# Fitting a minibinder to a Blastomyces CFEM protein

Tryptophan, with its broad ring and hydrogen-bonding NH, is the signature residue of this site on a CFEM domain-containing extracellular membrane protein from Blastomyces. The binder is a 65-residue helical miniprotein. All structures and binding effects here are model predictions, and experiments might show something different.

Target: MKVVPVALLALIGVTAGKESKKTPPDGVAGWDECAATLKCTSDWECQQTWSCWSLALYHDTDYCACGYTLNPTQCWCWTPNGHN

Starting binder: SEEEEAIRALIAQLEVELKKLEDYMVKRRAEVAGDDSEEVKEEFANLERIERDSKAKIAELKAQL

The predicted pose of the binder on its target:
């Protein structure tokens, strides 16, 4: 990919708060929140919940993580029917 | 202390999720009774791993109190 300017990094940064061990290819999945009552402190906590496992792409909790920019204590997962 | 209260709150929240998992596993075992497929075996291997890891995390947190 060509050089990415600072303004383009800022646009990419809208989604950069979603960091998980595995990330699906574009178009394969969206994301959604899981385990809504849990205020997580680590990815591991989210990955140990039924709510996140049941939602996760391929039932693989490596697609789940704790926190994103607008909600840093909320578990979320990449999921087939998630939002984009 | 504030730290202990946060740990207790986290334990309570993880115990809620563990109960959901265990209730799902009971229901799911009944649904797939007699199904010896590798898909079902893999599903329960993953659910049982999550159950063990959840119990271990809860025990670890309780030990910090």
């Amino acid at each position: 990919m060509k050089v990415v300017p600072v303004a383009l990094l800022a646009l990419i940064g809208v989604t950069a708060g979603k960091e998980s061990k595995k990330t699906p290819p574009d178009g394969v999945a969206g994301w959604d929140e899981c385990a809504a009552t849990l205020k997580c402190t680590s990815d591991w906590e989210c990955q140990q919940t039924w709510s996140c496992w049941s939602l996760a792409l391929y039932h693989d909790t490596d697609y789940c993580a704790c926190g994103y920019t607008l909600n840093p204590t909320q578990c979320w997962c990449w999921t087939p029917n998630g939002h984009n | 202390s504030e730290e202990e209260e946060a740990i207790r709150a986290l334990i309570a929240q993880l115990e809620v999720e563990l109960k959901k998992l265990e209730d799902y596993m009971v229901k799911r075992r009944a649904e797939v009774a007699g199904d010896d497929s590798e898909e079902v075996k893999e599903e329960f291997a993953n659910l049982e791993r999550i159950e063990r890891d959840s119990k271990a995390k809860i025990a670890e947190l309780k030990a910090q109190l």

The binder's first helix lies along target residues T37 to K39, E45 and T49 to S51, while its second faces the target's W44, Q48 and W53. Each variant is built on the running best and compared with it.

## N to Q at position 46

Problem: Binder N46 only grazes target W53. Would you expect glutamine to help engage the target?

Solution: Yes, it should help, the model says. Q46 hydrogen-bonds to W53, probably because the longer side chain brings its amide within reach. The edit joins the running best.

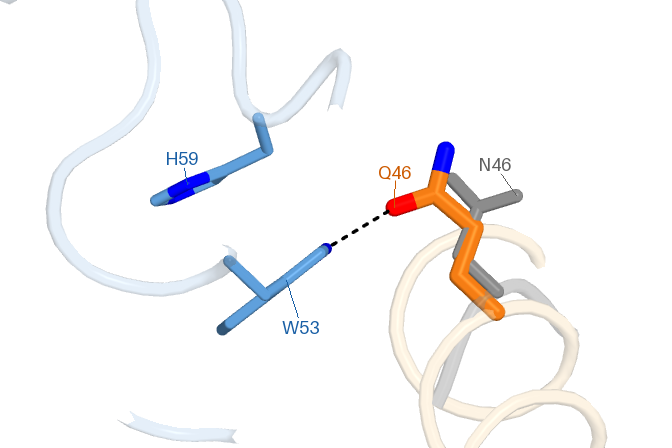
N to Q at position 46 near target W53 and H59, with the old side chain gray, the new one orange and target residues blue. The close-ups each come from a single predicted structure, whose polar contacts are dashed; the description keeps to bonds found in a majority of the models.

## D to N at position 53

Problem: Binder D53 rests against target W44 and Q48. Good or bad for binding: asparagine here?

Solution: Very good, by prediction, and the edit is carried forward. N53 keeps that packing and hydrogen-bonds to Q48. Elsewhere, binder E17 gains a bond to the target's W50 backbone, while binder Q13 loses one to the target's T37 backbone. A neutral amide that can donate hydrogen bonds likely suits this spot better than a charged carboxylate.

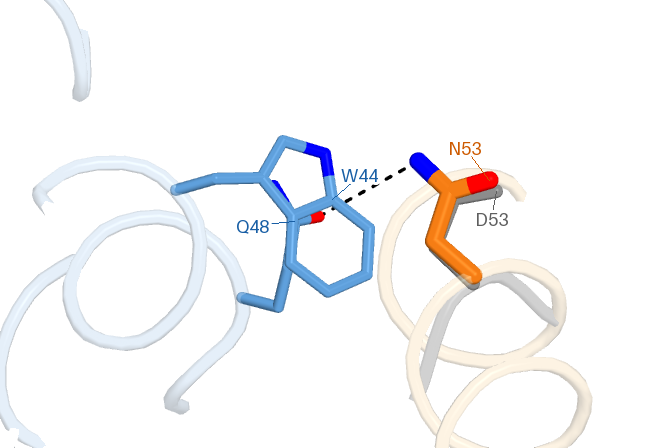
D to N at position 53, with target W44 and Q48.

## Q to Y at position 13, I to T at position 50

Problem: Binder Q13 touches target T37 and L38 and hydrogen-bonds to the K39 backbone. Binder I50 packs against target Q48 and W53. How do tyrosine and threonine affect recognition?

Solution: Predicted recognition suffers badly, and the model finds no reliable pose. Tyrosine may crowd the loop and threonine may offer too little hydrophobic surface, but their effects cannot be separated. Neither is kept.

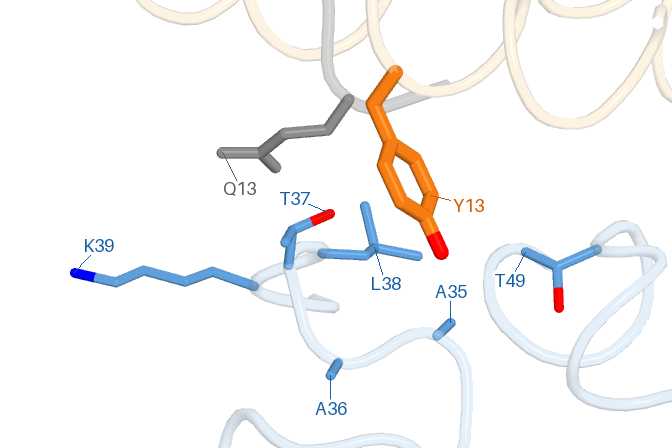
Q to Y at position 13, with target T37, L38 and K39.

## L to K at position 21

Problem: Binder L21 leans on target W50. Would you expect lysine to help?

Solution: No, it is predicted to hinder engagement, so leucine stays. K21 still touches W50, and new backbone bonds form elsewhere, but binder K20 loses its hydrogen bond to target S51. A charged, flexible side chain probably covers the ring less well.

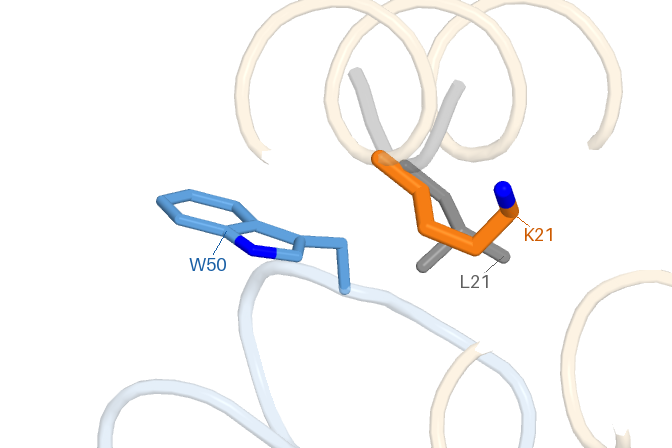
L to K at position 21, with target W50.

## I to F at position 50, N to E at position 53

Problem: Binder I50 contacts target Q48 and W53, while binder N53 touches target W44 and hydrogen-bonds to Q48. Good or bad: phenylalanine with glutamate?

Solution: Very bad, as modelled, and both are discarded. F50 spreads onto target T49 and W50, but E53 has no stable contact, and binder L14 and K20 lose theirs. The bulky ring, the returning negative charge or both could be responsible.

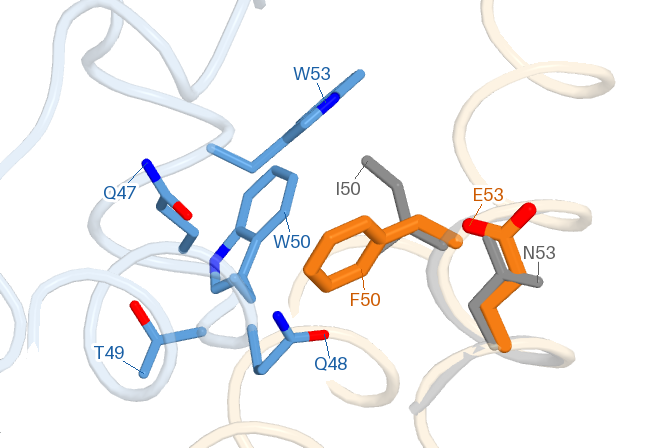
I to F at position 50 and N to E at position 53 near target Q48, W50 and W53, with the old binder overlaid on the new pose.

## L to E at position 21

Problem: Binder L21 sits against target W50. What does glutamate do to recognition?

Solution: Computed recognition suffers, and leucine remains. E21 still touches W50, so the contacts alone don't explain the drop. With both charges faring worse, this position seems to prefer a hydrophobic side chain.

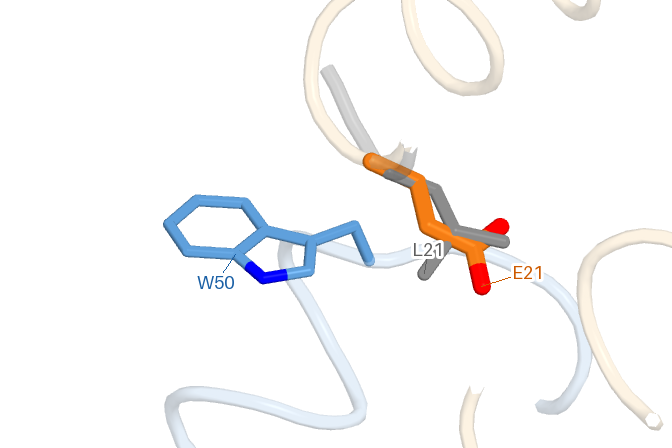
L to E at position 21, with target W50.

## E to I at position 17, Y to F at position 24

Problem: Binder E17 touches target A35 and T49 and hydrogen-bonds to the W50 and S51 backbone and the S51 side chain. Binder Y24 lies against target W50 and W53. Would you expect isoleucine and phenylalanine to help?

Solution: No, they are predicted to hinder engagement severely, leaving no trustworthy pose, and are dropped. Isoleucine cannot make glutamate's hydrogen bonds, which makes it a suspect, though tyrosine's hydroxyl disappears at the same time.

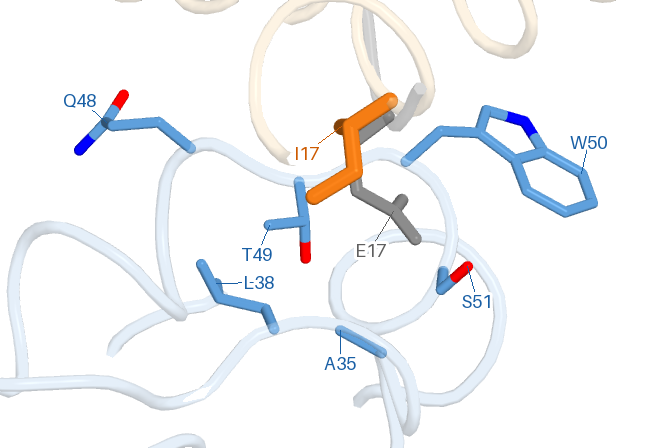
E to I at position 17 near target T49, W50 and S51, with the variant overlaid on the earlier pose.

## Q to I at position 13

Problem: Binder Q13 lies along target T37 and L38 and bonds to the K39 backbone. Good or bad: isoleucine?

Solution: Bad, the model predicts, so glutamine stays. I13 keeps the packing but cannot form the hydrogen bond, and binder L14, E17 and K20 each lose contacts. That backbone bond may help hold the first helix in place.

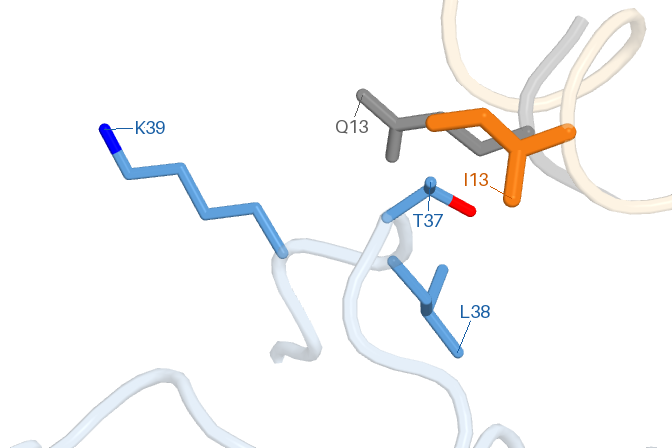
Q to I at position 13, with target T37, L38 and K39.

## Q to M at position 13, K to I at position 20

Problem: Binder Q13 bonds to the target's K39 backbone, while binder K20 rests on target W50 and bonds to S51. How do methionine and isoleucine affect recognition?

Solution: Modelled recognition suffers greatly, and neither is kept. Both new residues pack where the old ones did, but their hydrogen bonds vanish, as does the bond from binder E17 to the target's S51 side chain. Packing alone seems insufficient, though the blame cannot be divided.

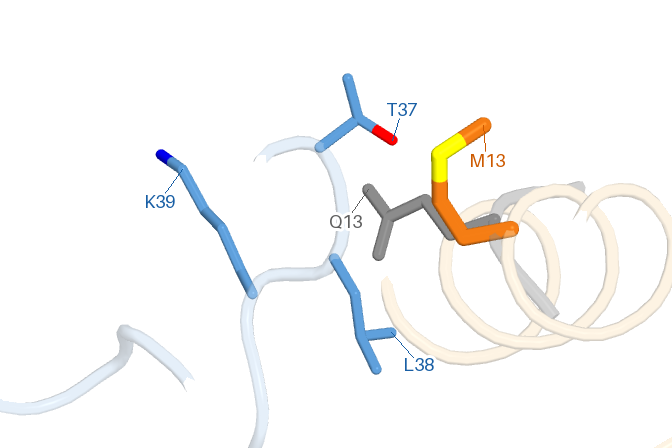
Q to M at position 13, with target T37, L38 and K39.

## L to N at position 14

Problem: Binder L14 nestles against target L38. Would you expect asparagine to help?

Solution: No, it is expected to hinder engagement, so L14 is retained. N14 hardly reaches L38, and a new salt bridge between binder K57 and target E45 apparently fails to make up for the lost hydrophobic contact.

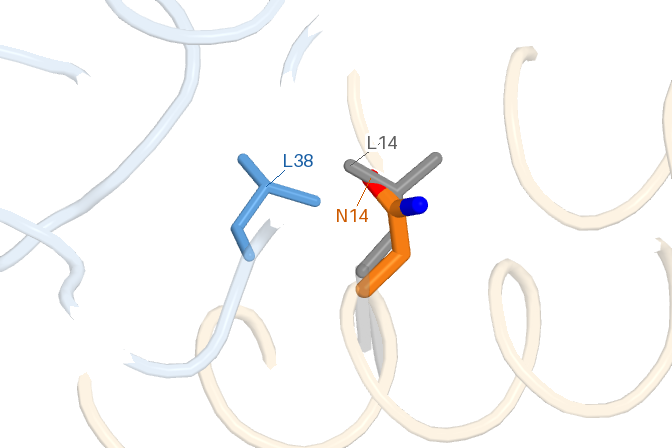
L to N at position 14, with target L38.

## E to R at position 17

Problem: Binder E17 hydrogen-bonds to target W50 and S51. Good or bad: arginine?

Solution: Very bad, by prediction, with no dependable pose, so glutamate stays. Arginine is larger and donates hydrogen bonds where glutamate accepts them, a likely mismatch for the backbone NH groups here.

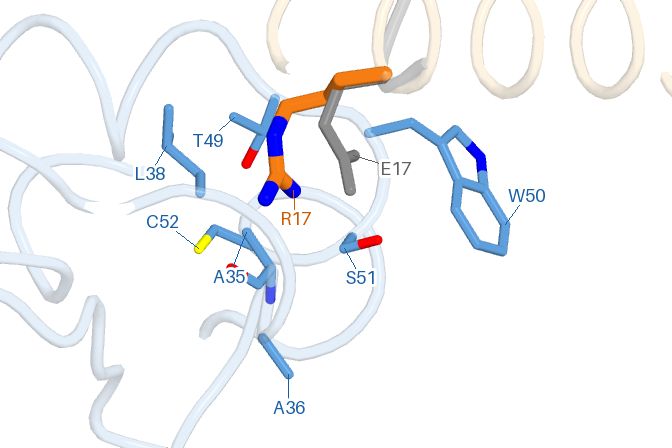
E to R at position 17 near target T49, W50 and S51, with the variant overlaid on the earlier pose.

## E to Q at position 17

Problem: Binder E17 touches target A35 and T49 and bonds to W50 and S51. What does glutamine do to recognition?

Solution: Predicted recognition suffers sharply, and the edit is dropped. Q17 keeps the backbone bonds but loses A35 and the S51 side-chain bond, while binder Q13, L14 and K20 also give up contacts. Since glutamine has nearly the same shape, the carboxylate itself seems to matter.

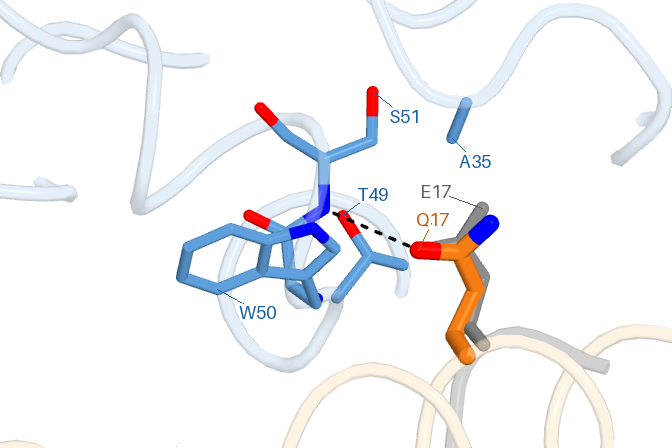
E to Q at position 17, with target A35, T49, W50 and S51.

## E to W at position 43

Problem: Binder E43 lies against target W53. Would you expect tryptophan to help?

Solution: No, the model expects it to hinder engagement greatly, so E43 remains. W43 touches target W53 and H59, but binder E17 loses its bond to the target's W50 backbone and binder K20 its bond to target S51. The large ring may nudge the binder out of alignment.

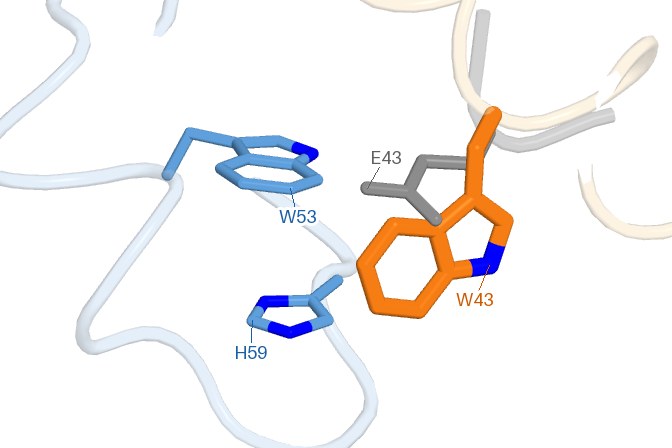
E to W at position 43, with target W53 and H59.

## L to K at position 10, I to L at position 50

Problem: Binder L10 only brushes target L38, K39 and E45, while binder I50 packs against target Q48 and W53. Good or bad: lysine with leucine?

Solution: Good, as computed, and both enter the running best. K10 forms a salt bridge with E45 and a hydrogen bond to the K39 backbone, while L50 keeps isoleucine's partners. The new polar contacts are a plausible cause, but neither edit is tested alone.

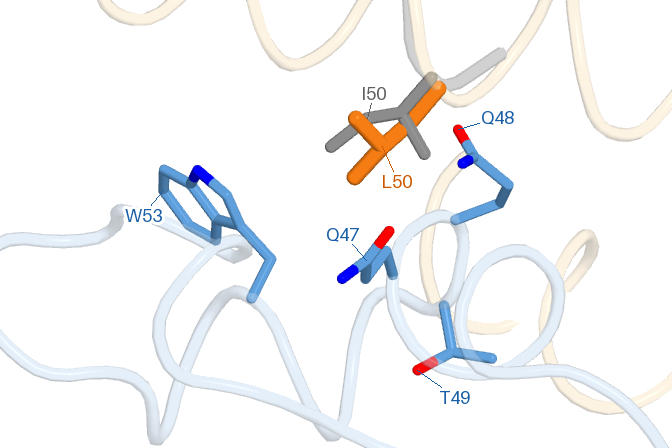
I to L at position 50, with target Q48, T49 and W53.

## K to H at position 10

Problem: Binder K10 pairs with target E45 and bonds to the K39 backbone. How does histidine affect recognition?

Solution: Predicted recognition looks essentially the same, and lysine stays. H10 lacks the salt bridge and backbone bond, yet touches and hydrogen-bonds to E45. A polar partner for E45 may be enough.

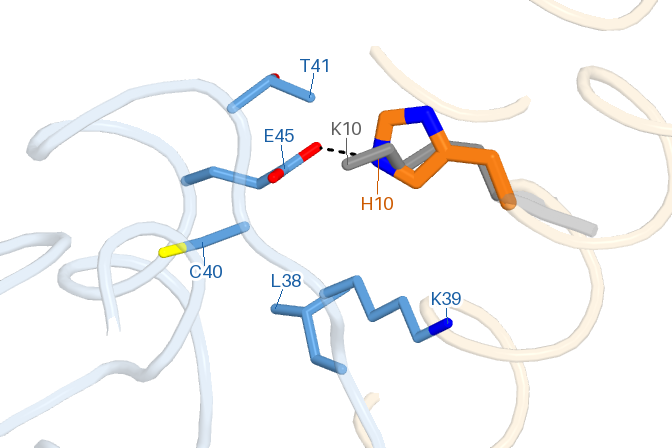
K to H at position 10, with target K39 and E45.

## K to L at position 10, K to P at position 20

Problem: Binder K10 bonds to target K39 and E45, and binder K20 touches target W50 and bonds to S51. Would you expect leucine and proline to help?

Solution: No, they are predicted to hinder engagement severely, and both lysines stay. L10 merely packs against E45, P20 scarcely meets W50, and binder L14 leaves target L38. Proline may distort the helix, but polar bonds are lost at both positions, so the cause is uncertain.

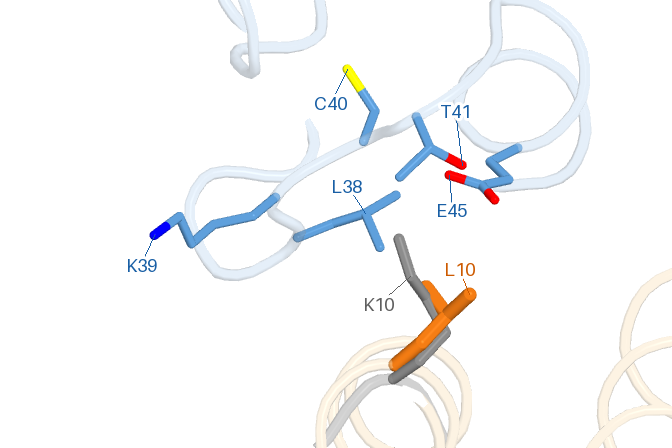
K to L at position 10, with target L38, K39 and E45.

## Q to R at position 46

Problem: Binder Q46 hydrogen-bonds to target W53. Good or bad: arginine?

Solution: Bad, according to the model, so glutamine is kept. R46 bonds to the target's H59 backbone instead. Arginine seems to overshoot the tryptophan that asparagine hardly reaches.

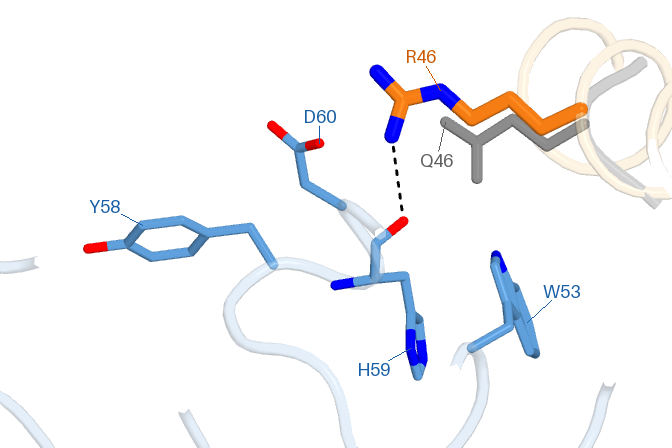
Q to R at position 46, with target W53 and H59.

## What this target wants

The overall best design carries N to Q at position 46, D to N at position 53, L to K at position 10 and I to L at position 50. It is predicted to bind far better than the start, with a confidently modelled interface.

Final binder: SEEEEAIRAKIAQLEVELKKLEDYMVKRRAEVAGDDSEEVKEEFAQLERLERNSKAKIAELKAQL

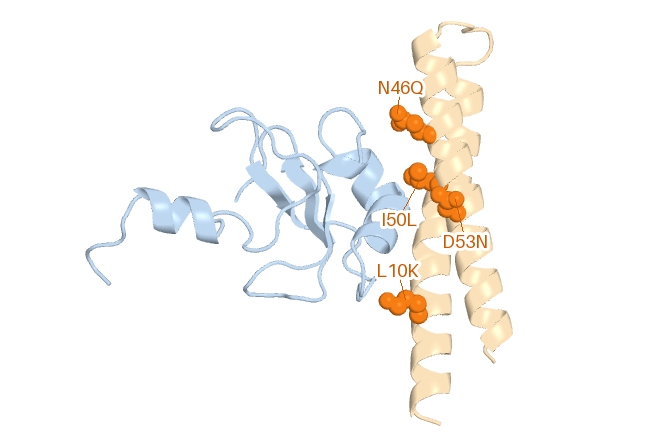
The final complex, with the target pale blue, the binder pale orange and side chains that differ from the start as orange spheres.

On the binder's first helix, the predictions favor glutamate at 17 above all, bonded to target S51. Glutamine at 13 holds the target's K39 backbone, and lysine or histidine at 10 meets target E45. Leucines at 14 and 21 cover target L38 and W50. Binder K20 and Y24 also lie against that tryptophan, though neither is edited alone.

On the second helix, the predictions favor neutral amides of suitable length: glutamine at 46 for target W53 and asparagine at 53 for target Q48. Position 50 accommodates leucine or isoleucine between those same target residues.

The models argue against replacing binder E17, putting charge at 21 or an acid at 53, shrinking 14 to a polar residue, and placing tryptophan at 43 or arginine at 46. They also disfavor trading the first helix's hydrogen bonds for hydrophobic packing alone.